User: The target is a Toprim domain-containing protein from unclassified Candidatus Bathyarchaeota, and the binder is an antibody Fv.
Target sequence: MGVPIIVEGVNDLKALSKLNVRGDIILAKASGKTLLGLLREIEGRSKPEVILLLDFDRRGREWTRLLVENLERDRIKPNITYWRELRNLAGREVKDIEGLSTCVETLKRRVKRA
Starting antibody, each chain numbered sequentially: VH: EVQLQQSGPVLVKPGASVKISCKASGYTFEMLDMHWVRQSNGKSLEWIGRIYPYDDDTSYKHNFKDKASLTVDKSSSTAYMELHSLTSEDSAVYYCARDFFSYWGQGTTLTVSS VL: QAVVTQESALTTSPGETVTLTCRSSTGAVAENNYANWVQEKPDHLFTGLIAGLGRRTPGVPARFSGSLIGDKAALTITGAQTEDEAIYFCALQNSDYAVFGGGTKLTVL
Every structure and every binding outcome discussed here is computed by a model, not measured.
Step 1 makes two mutations, heavy-chain Y54E in CDR-H2 and light-chain S95D in CDR-L3. Y54 rests against the target's W83, R84 and R87, while S95 touches the target's R58. Do Y54E and S95D together help or hurt?

Model: They're predicted to help, so this pair becomes the incumbent. E54 keeps its contact with W83 and adds a salt bridge to R87. D95 forms a salt bridge with R65, though it also sits close to the target's acidic E62. The likely reason is charge: this surface is rich in arginine, and both new side chains are acidic. The step doesn't show how much each contributes.

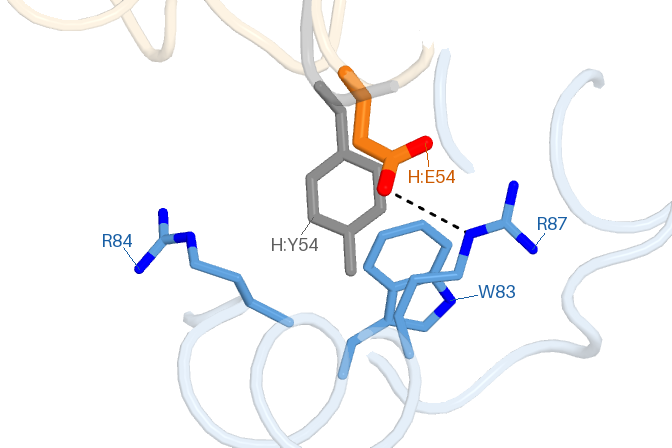
Step 1, heavy-chain Y54E, with the old side chain in gray, the new one in orange and the target's W83, R84 and R87 in blue. In every panel, a dashed line is a polar contact in that particular model; some don't hold up in repeat predictions, and the text doesn't count them.

User: Step 2 is heavy-chain F100S, in CDR-H3. F100 lies against the target's R65, L66 and E69. Up, down, or flat: binding after F100S?

Model: Down, and by a large margin in the prediction. The incumbent stays. The model can't place this variant with any confidence, so there are no new contacts to read. Serine is small and polar, and it probably can't replace the broad nonpolar contact that the phenylalanine ring makes.

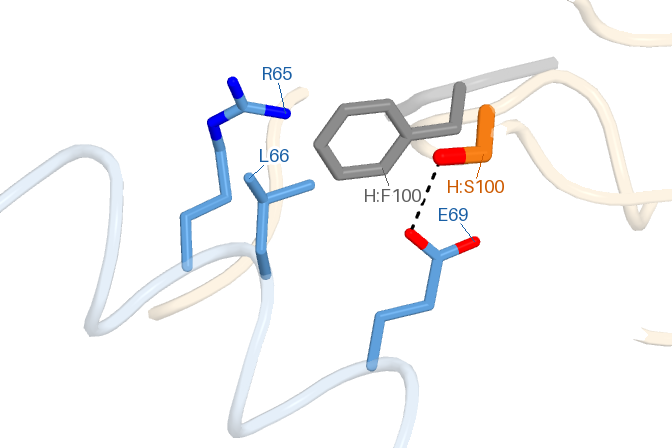
Step 2, heavy-chain F100S, near the target's R65, L66 and E69.

User: Step 3 pairs two CDR-L2 mutations, light-chain G52N and R55S. G52 only grazes the target's L66. R55 is much busier, with salt bridges to E43 and D74, a hydrogen bond to N70, and contact with R73, whose like charge is close by. Would this variant bind the target less well than the incumbent?

Model: Yes, far less well, according to the model, and the incumbent is unchanged. Again there's no trustworthy placement of the variant. Serine is too short and uncharged to stand in for R55's contacts, which may matter here, but N52 arrived at the same time and the blame can't be divided.

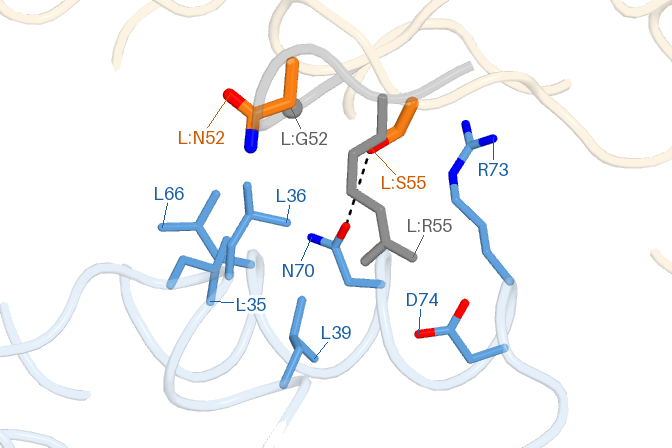
Step 3, light-chain G52N and R55S, with target residues including L66, N70, R73 and D74.

User: Step 4 is heavy-chain Y27T, in CDR-H1. Y27 has only a slight contact with the target's E72. What's the verdict on Y27T?

Model: Unfavourable, with much weaker predicted binding, so the incumbent stays. The model finds no reliable pose. One slight contact doesn't explain so large a drop. Y27 may matter more for supporting its own loop than for touching the target, but that's only an inference.

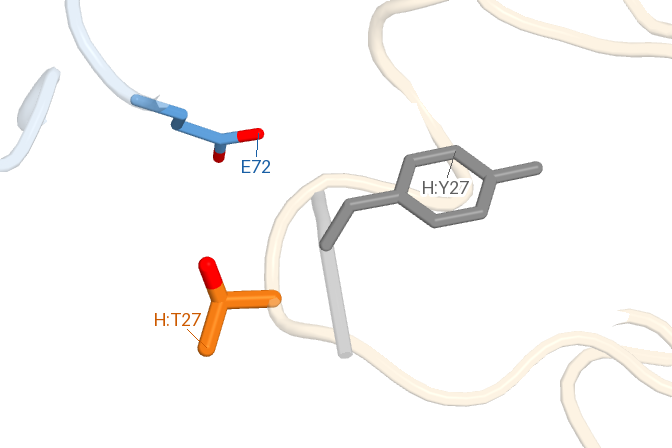
Step 4, heavy-chain Y27T, laid onto the earlier design's pose beside the target's E72.

User: Step 5 combines heavy-chain F100Y with light-chain R55K. F100 still covers R65, L66 and E69, and R55 still has its contacts with E43, D74, N70 and R73. Does the pair improve binding to the target?

Model: No, it's predicted to make binding worse, and the incumbent holds. Y100 touches the same three target residues as F100 did. K55 keeps the salt bridges to E43 and D74 but loses its contacts with N70 and R73. That loss could contribute, yet the step can't say which mutation is responsible, or whether it takes both.

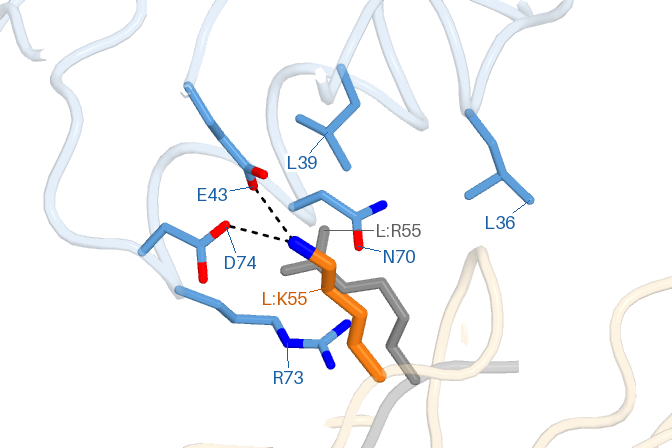
Step 5, light-chain R55K, near target residues including E43, N70, R73 and D74.

User: Step 6 is heavy-chain E54G. In the incumbent, E54 touches the target's W83 and has a salt bridge with R87. Does E54G help or hurt?

Model: It's predicted to hurt, so E54 stays. G54 has no steady contact with the target. Elsewhere, light-chain D95 loses its salt bridge with R65, and heavy-chain T28 loses a backbone hydrogen bond to E72. Glycine has no side chain with which to reach W83 or answer R87's charge, which probably explains at least part of the loss.

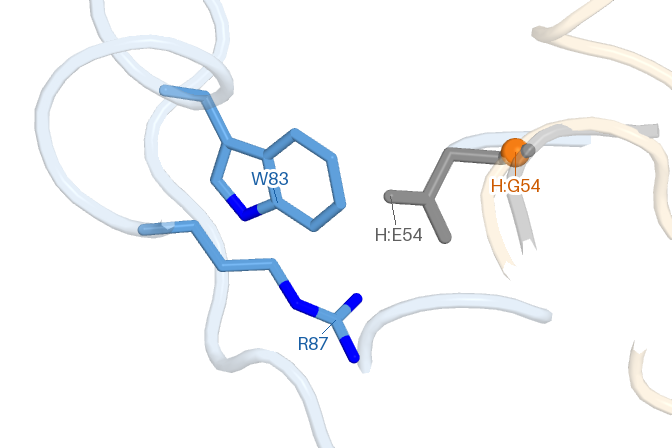
Step 6, heavy-chain E54G, near the target's W83 and R87.

User: Step 7 joins heavy-chain R98L, in CDR-H3, with light-chain R55Q. R98 has a salt bridge with the target's E69, and R55 has the contacts already described. Up, down, or flat: binding after these two?

Model: Down, and far down by the model's reckoning. The incumbent stays. No dependable pose comes out. Both mutations remove a positive charge that faces acidic target residues, a plausible cause, but the two losses can't be separated here.

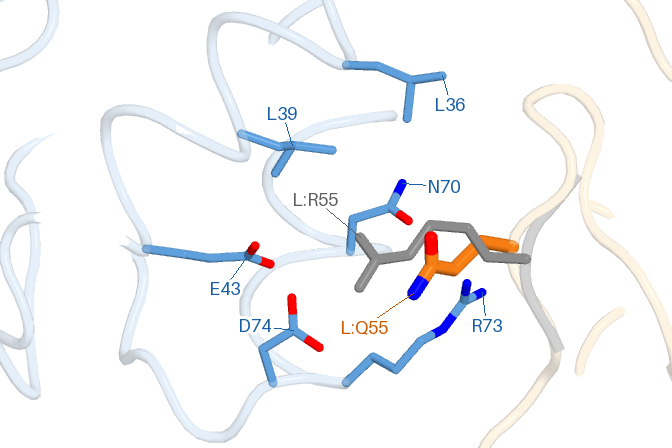
Step 7, light-chain R55Q, laid onto the earlier design's pose near target residues including E43, N70, R73 and D74.

User: Step 8 is heavy-chain D33Y, in CDR-H1. D33 has a salt bridge with the target's R65. Would the D33Y variant bind the target less well than the incumbent?

Model: No, it's predicted to bind far better, and it becomes the new incumbent. Y33 gives up the salt bridge but lies against both R61 and R65 and hydrogen-bonds to R61. A likely reason is that a large aromatic ring can cover the long arginine side chains while its hydroxyl adds a polar contact. Acidic side chains aren't the only good partners for arginine.

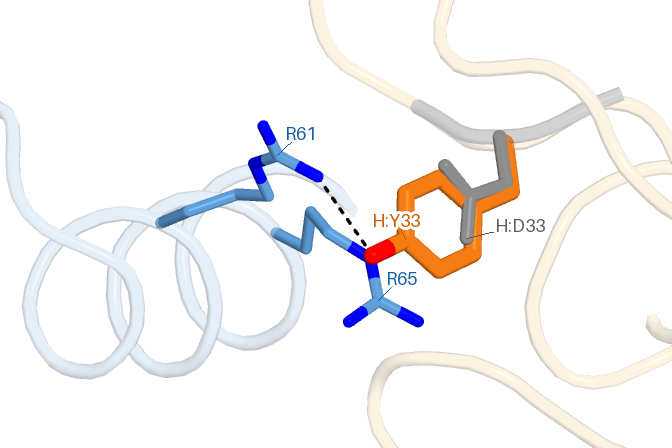
Step 8, heavy-chain D33Y, near the target's R61 and R65.

User: Step 9 pairs heavy-chain Y52N, in CDR-H2, with light-chain G52A. Heavy-chain Y52 lies against the target's R61 and R65. Light-chain G52 makes only slight contact with L66 and N70. What's the verdict?

Model: Unfavourable, with far weaker predicted binding, so the incumbent stays. N52 just brushes R61, and A52 makes only slight contacts. Around R61, heavy-chain Y33 loses its packing and D57 its salt bridge. Asparagine lacks the aromatic surface that Y52 offers, which may be the larger problem, but the pairing leaves that unproven.

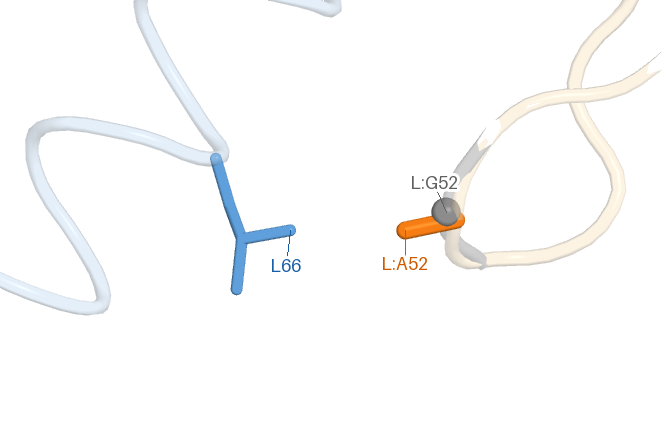
Step 9, light-chain G52A, near the target's L66.

User: Step 10 makes neighbouring changes in CDR-H2, heavy-chain E54L and D55E. E54 touches W83 and has a salt bridge with R87, while D55 has salt bridges with R61 and R87. Does this pair improve binding to the target?

Model: No, the model expects worse binding, and the incumbent stays. L54 still touches W83, and E55 keeps its salt bridge with R61, but both positions lose R87. Leaving that arginine without its acidic partners is the likely cost, though the step doesn't show which mutation matters more.

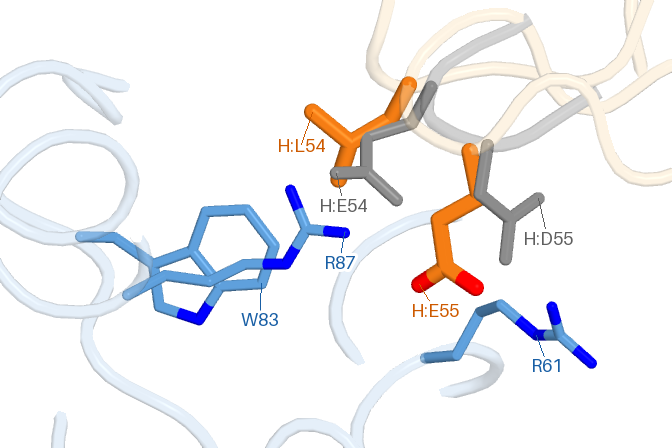
Step 10, heavy-chain E54L and D55E, near the target's R61, W83 and R87.

User: Step 11 returns to heavy-chain F100Y, this time alone. F100 covers the target's R65, L66 and E69. Does F100Y help or hurt?

Model: Neither, in the prediction: binding is about the same, and the incumbent is kept. Y100 touches the same three residues. R98 gains a salt bridge with E72, while D55 loses the one with R87. Tyrosine probably passes here because it keeps the aromatic ring, which serine in step 2 did not.

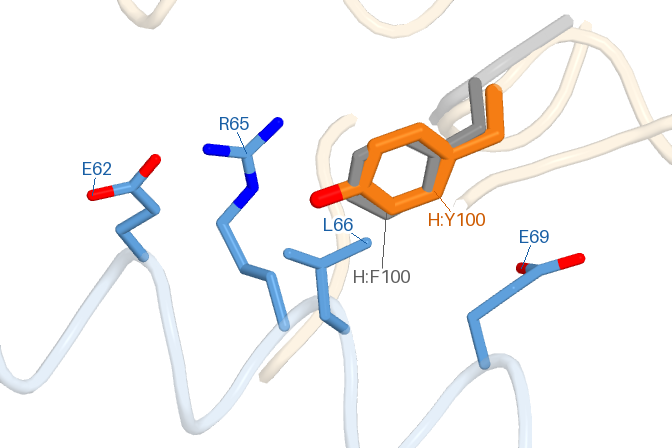
Step 11, heavy-chain F100Y, near the target's E62, R65, L66 and E69.

User: Step 12 combines heavy-chain T28I, in CDR-H1, with light-chain R55I. T28 hydrogen-bonds to the target's E72, partly through its backbone. R55 has its usual salt bridges to E43 and D74 and its contacts with N70 and R73. Up, down, or flat?

Model: Flat, as predicted, so the incumbent doesn't change. I28 gives up the hydrogen bonds to E72 and rests against P78 and I80. I55 loses the salt bridges but still touches N70 and R73. New nonpolar contact may offset the lost polar contact, though two opposing effects could also be cancelling out.

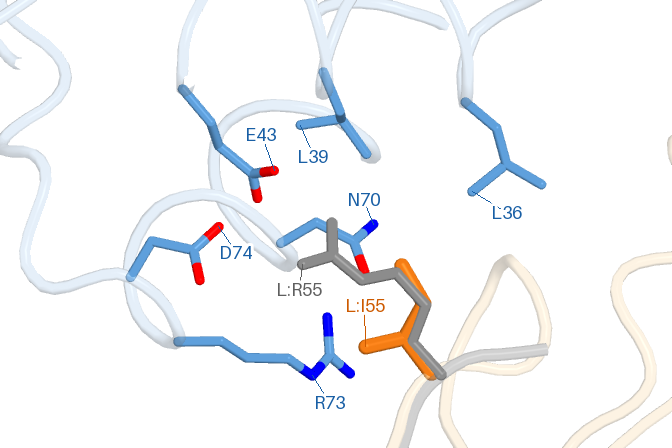
Step 12, light-chain R55I, near target residues including E43, N70, R73 and D74.

User: Step 13 pairs heavy-chain L32Y, in CDR-H1, with heavy-chain R50Y, in CDR-H2. L32 lies against the target's R65 and V68. R50 sits near R58 and R61, which carry the same charge. Would this variant bind the target less well than the incumbent?

Model: Yes, far less well by prediction, and the incumbent stays. Y32 moves to V68 and E72, with a hydrogen bond to E72, and Y50 has no steady partner. Nearby, T28 loses its hydrogen bonds to E72 and E30 its salt bridge with R84. The larger Y32 may be disturbing its neighbours, but the contacts don't fully explain the drop or assign it to one mutation.

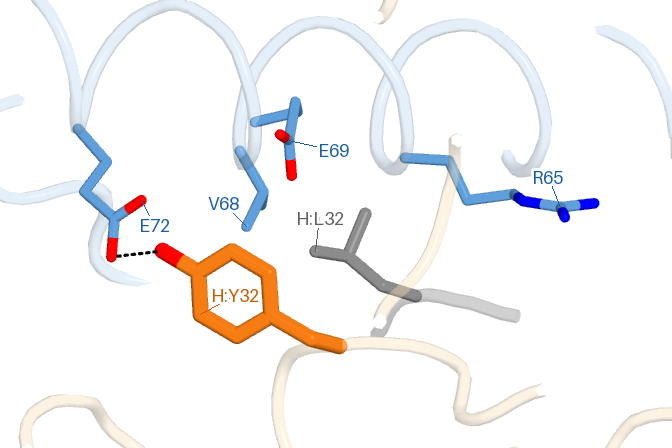
Step 13, heavy-chain L32Y, near the target's R65, V68, E69 and E72.

User: Step 14 is heavy-chain D99Y, in CDR-H3. D99 has a salt bridge with the target's R65. What's the verdict on D99Y?

Model: Unfavourable, with far weaker predicted binding. The incumbent stays. Y99 lies against R73 instead, the salt bridge is gone, and both L32 and Y33 lose some of their arginine contacts. Tyrosine has no negative charge to offer R65, which is the probable reason. The gain from tyrosine at position 33 doesn't carry over to 99.

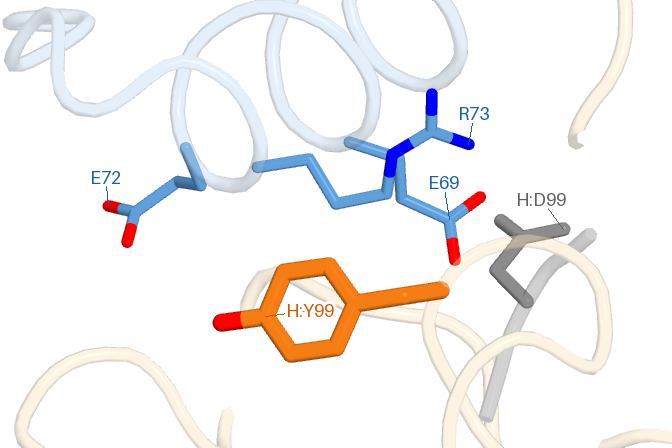
Step 14, heavy-chain D99Y, with the old binder laid onto the new pose near the target's E69, E72 and R73.

User: Step 15 combines heavy-chain E54Y, which restores the starting residue, with light-chain R56W in CDR-L2. E54 touches W83 and has a salt bridge with R87. R56 hydrogen-bonds to the target's R73 through its backbone. Does the pair improve binding?

Model: No, predicted binding is far worse, so the incumbent remains. Y54 reaches W83, R84 and R87 and hydrogen-bonds to R87, but W56 only skims R73. Y54 looks well connected, so the bulky tryptophan is a natural suspect. Without either mutation alone on this background, it remains a suspicion.

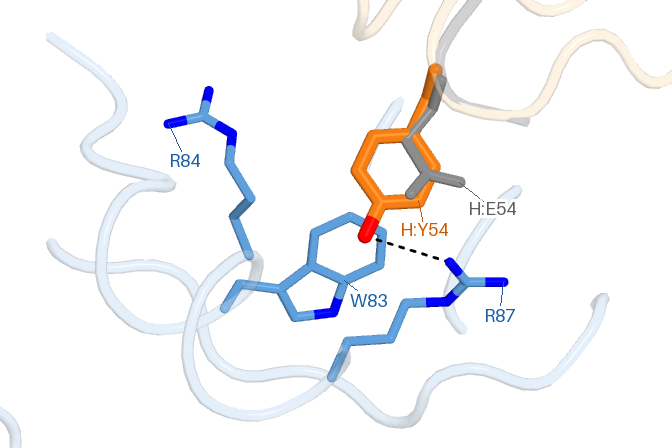
Step 15, heavy-chain E54Y, near the target's W83, R84 and R87.

User: Step 16 is light-chain R55K by itself. R55 has salt bridges with E43 and D74, a hydrogen bond to N70, and contact with R73. Does R55K help or hurt?

Model: Neither: predicted binding is about the same, and the incumbent stays. K55 touches only R73. R55 also sits near R73's like charge, so its many contacts may be worth less overall than they appear. F100Y and R55K are each neutral alone here, yet the pair was worse in step 5. That step used an earlier incumbent with D33, so either the combination or the background could account for the difference.

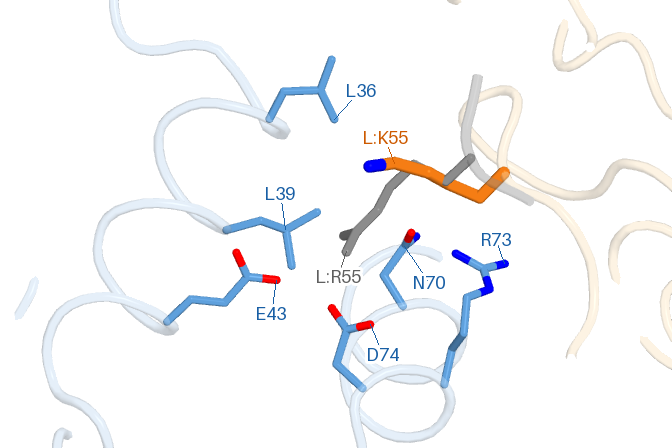
Step 16, light-chain R55K alone, near target residues including E43, N70, R73 and D74.

User: Step 17 is light-chain G52S, in CDR-L2. G52 makes only slight contact with the target's L66 and N70. Up, down, or flat: binding after G52S?

Model: Up, in the prediction, and G52S joins the incumbent. S52 hydrogen-bonds to E69 and N70, and its backbone also hydrogen-bonds to E69. R55 loses its salt bridge with E43, apparently an affordable price. A small polar side chain probably suits this spot because it can pair with polar neighbours without needing much room.

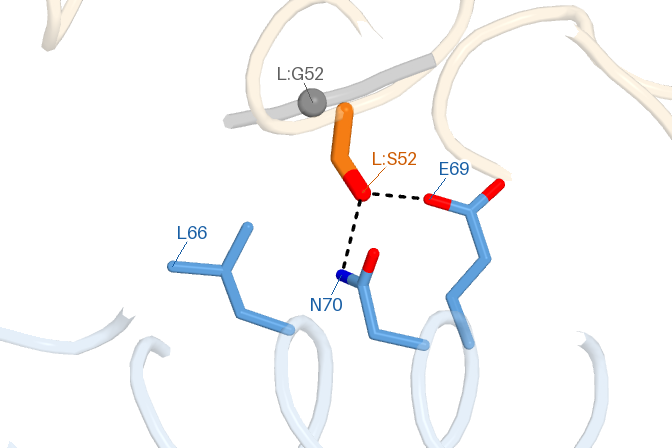
Step 17, light-chain G52S, near the target's L66, E69 and N70.

User: Which design is the overall best, and what does this target want from a binder?

Model: The last incumbent is the overall best, predicted to bind far better than the start. It carries heavy-chain Y54E and D33Y and light-chain S95D and G52S.
Final design: VH: EVQLQQSGPVLVKPGASVKISCKASGYTFEMLYMHWVRQSNGKSLEWIGRIYPEDDDTSYKHNFKDKASLTVDKSSSTAYMELHSLTSEDSAVYYCARDFFSYWGQGTTLTVSS VL: QAVVTQESALTTSPGETVTLTCRSSTGAVAENNYANWVQEKPDHLFTGLIASLGRRTPGVPARFSGSLIGDKAALTITGAQTEDEAIYFCALQNDDYAVFGGGTKLTVL

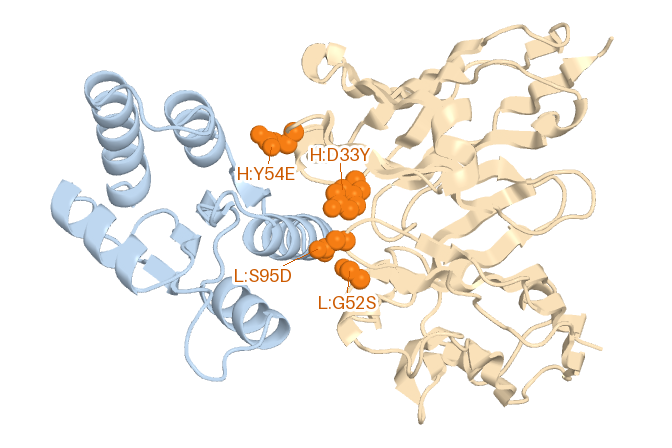
The whole final complex, with the target in pale blue, the binder in pale orange and the side chains that differ from the start as orange spheres.

The predictions favor a binder that meets the target's arginines with both acids and aromatic rings, each in its place. On the heavy chain, they favor D99 facing R65, and E54 facing R87 beside W83. Glycine at 54 is worse, and leucine there also loses R87, though it was tried only alongside D55E. Position 33 favors tyrosine over aspartate, lying across R61 and R65. Position 100 needs an aromatic ring: phenylalanine and tyrosine are equivalent there, and serine is far worse. Y27 is best left alone, even though its contacts don't show why.

On the light chain, serine at 52 is favored for its hydrogen bonds to E69 and N70. Position 55 is more forgiving than its contacts suggest, since lysine alone is neutral.

Other lessons are less certain because the mutations came in pairs. Keeping heavy-chain Y52, R98, L32 and R50 and light-chain R56 is the cautious choice, as changes there appeared only in pairs that fell far behind. Light-chain D95 came in with a helpful pair, but its own share is unknown. What the predictions advise against is removing the acid at heavy-chain 99 or 54, or the ring at 100, and judging a mutation by its number of contacts alone.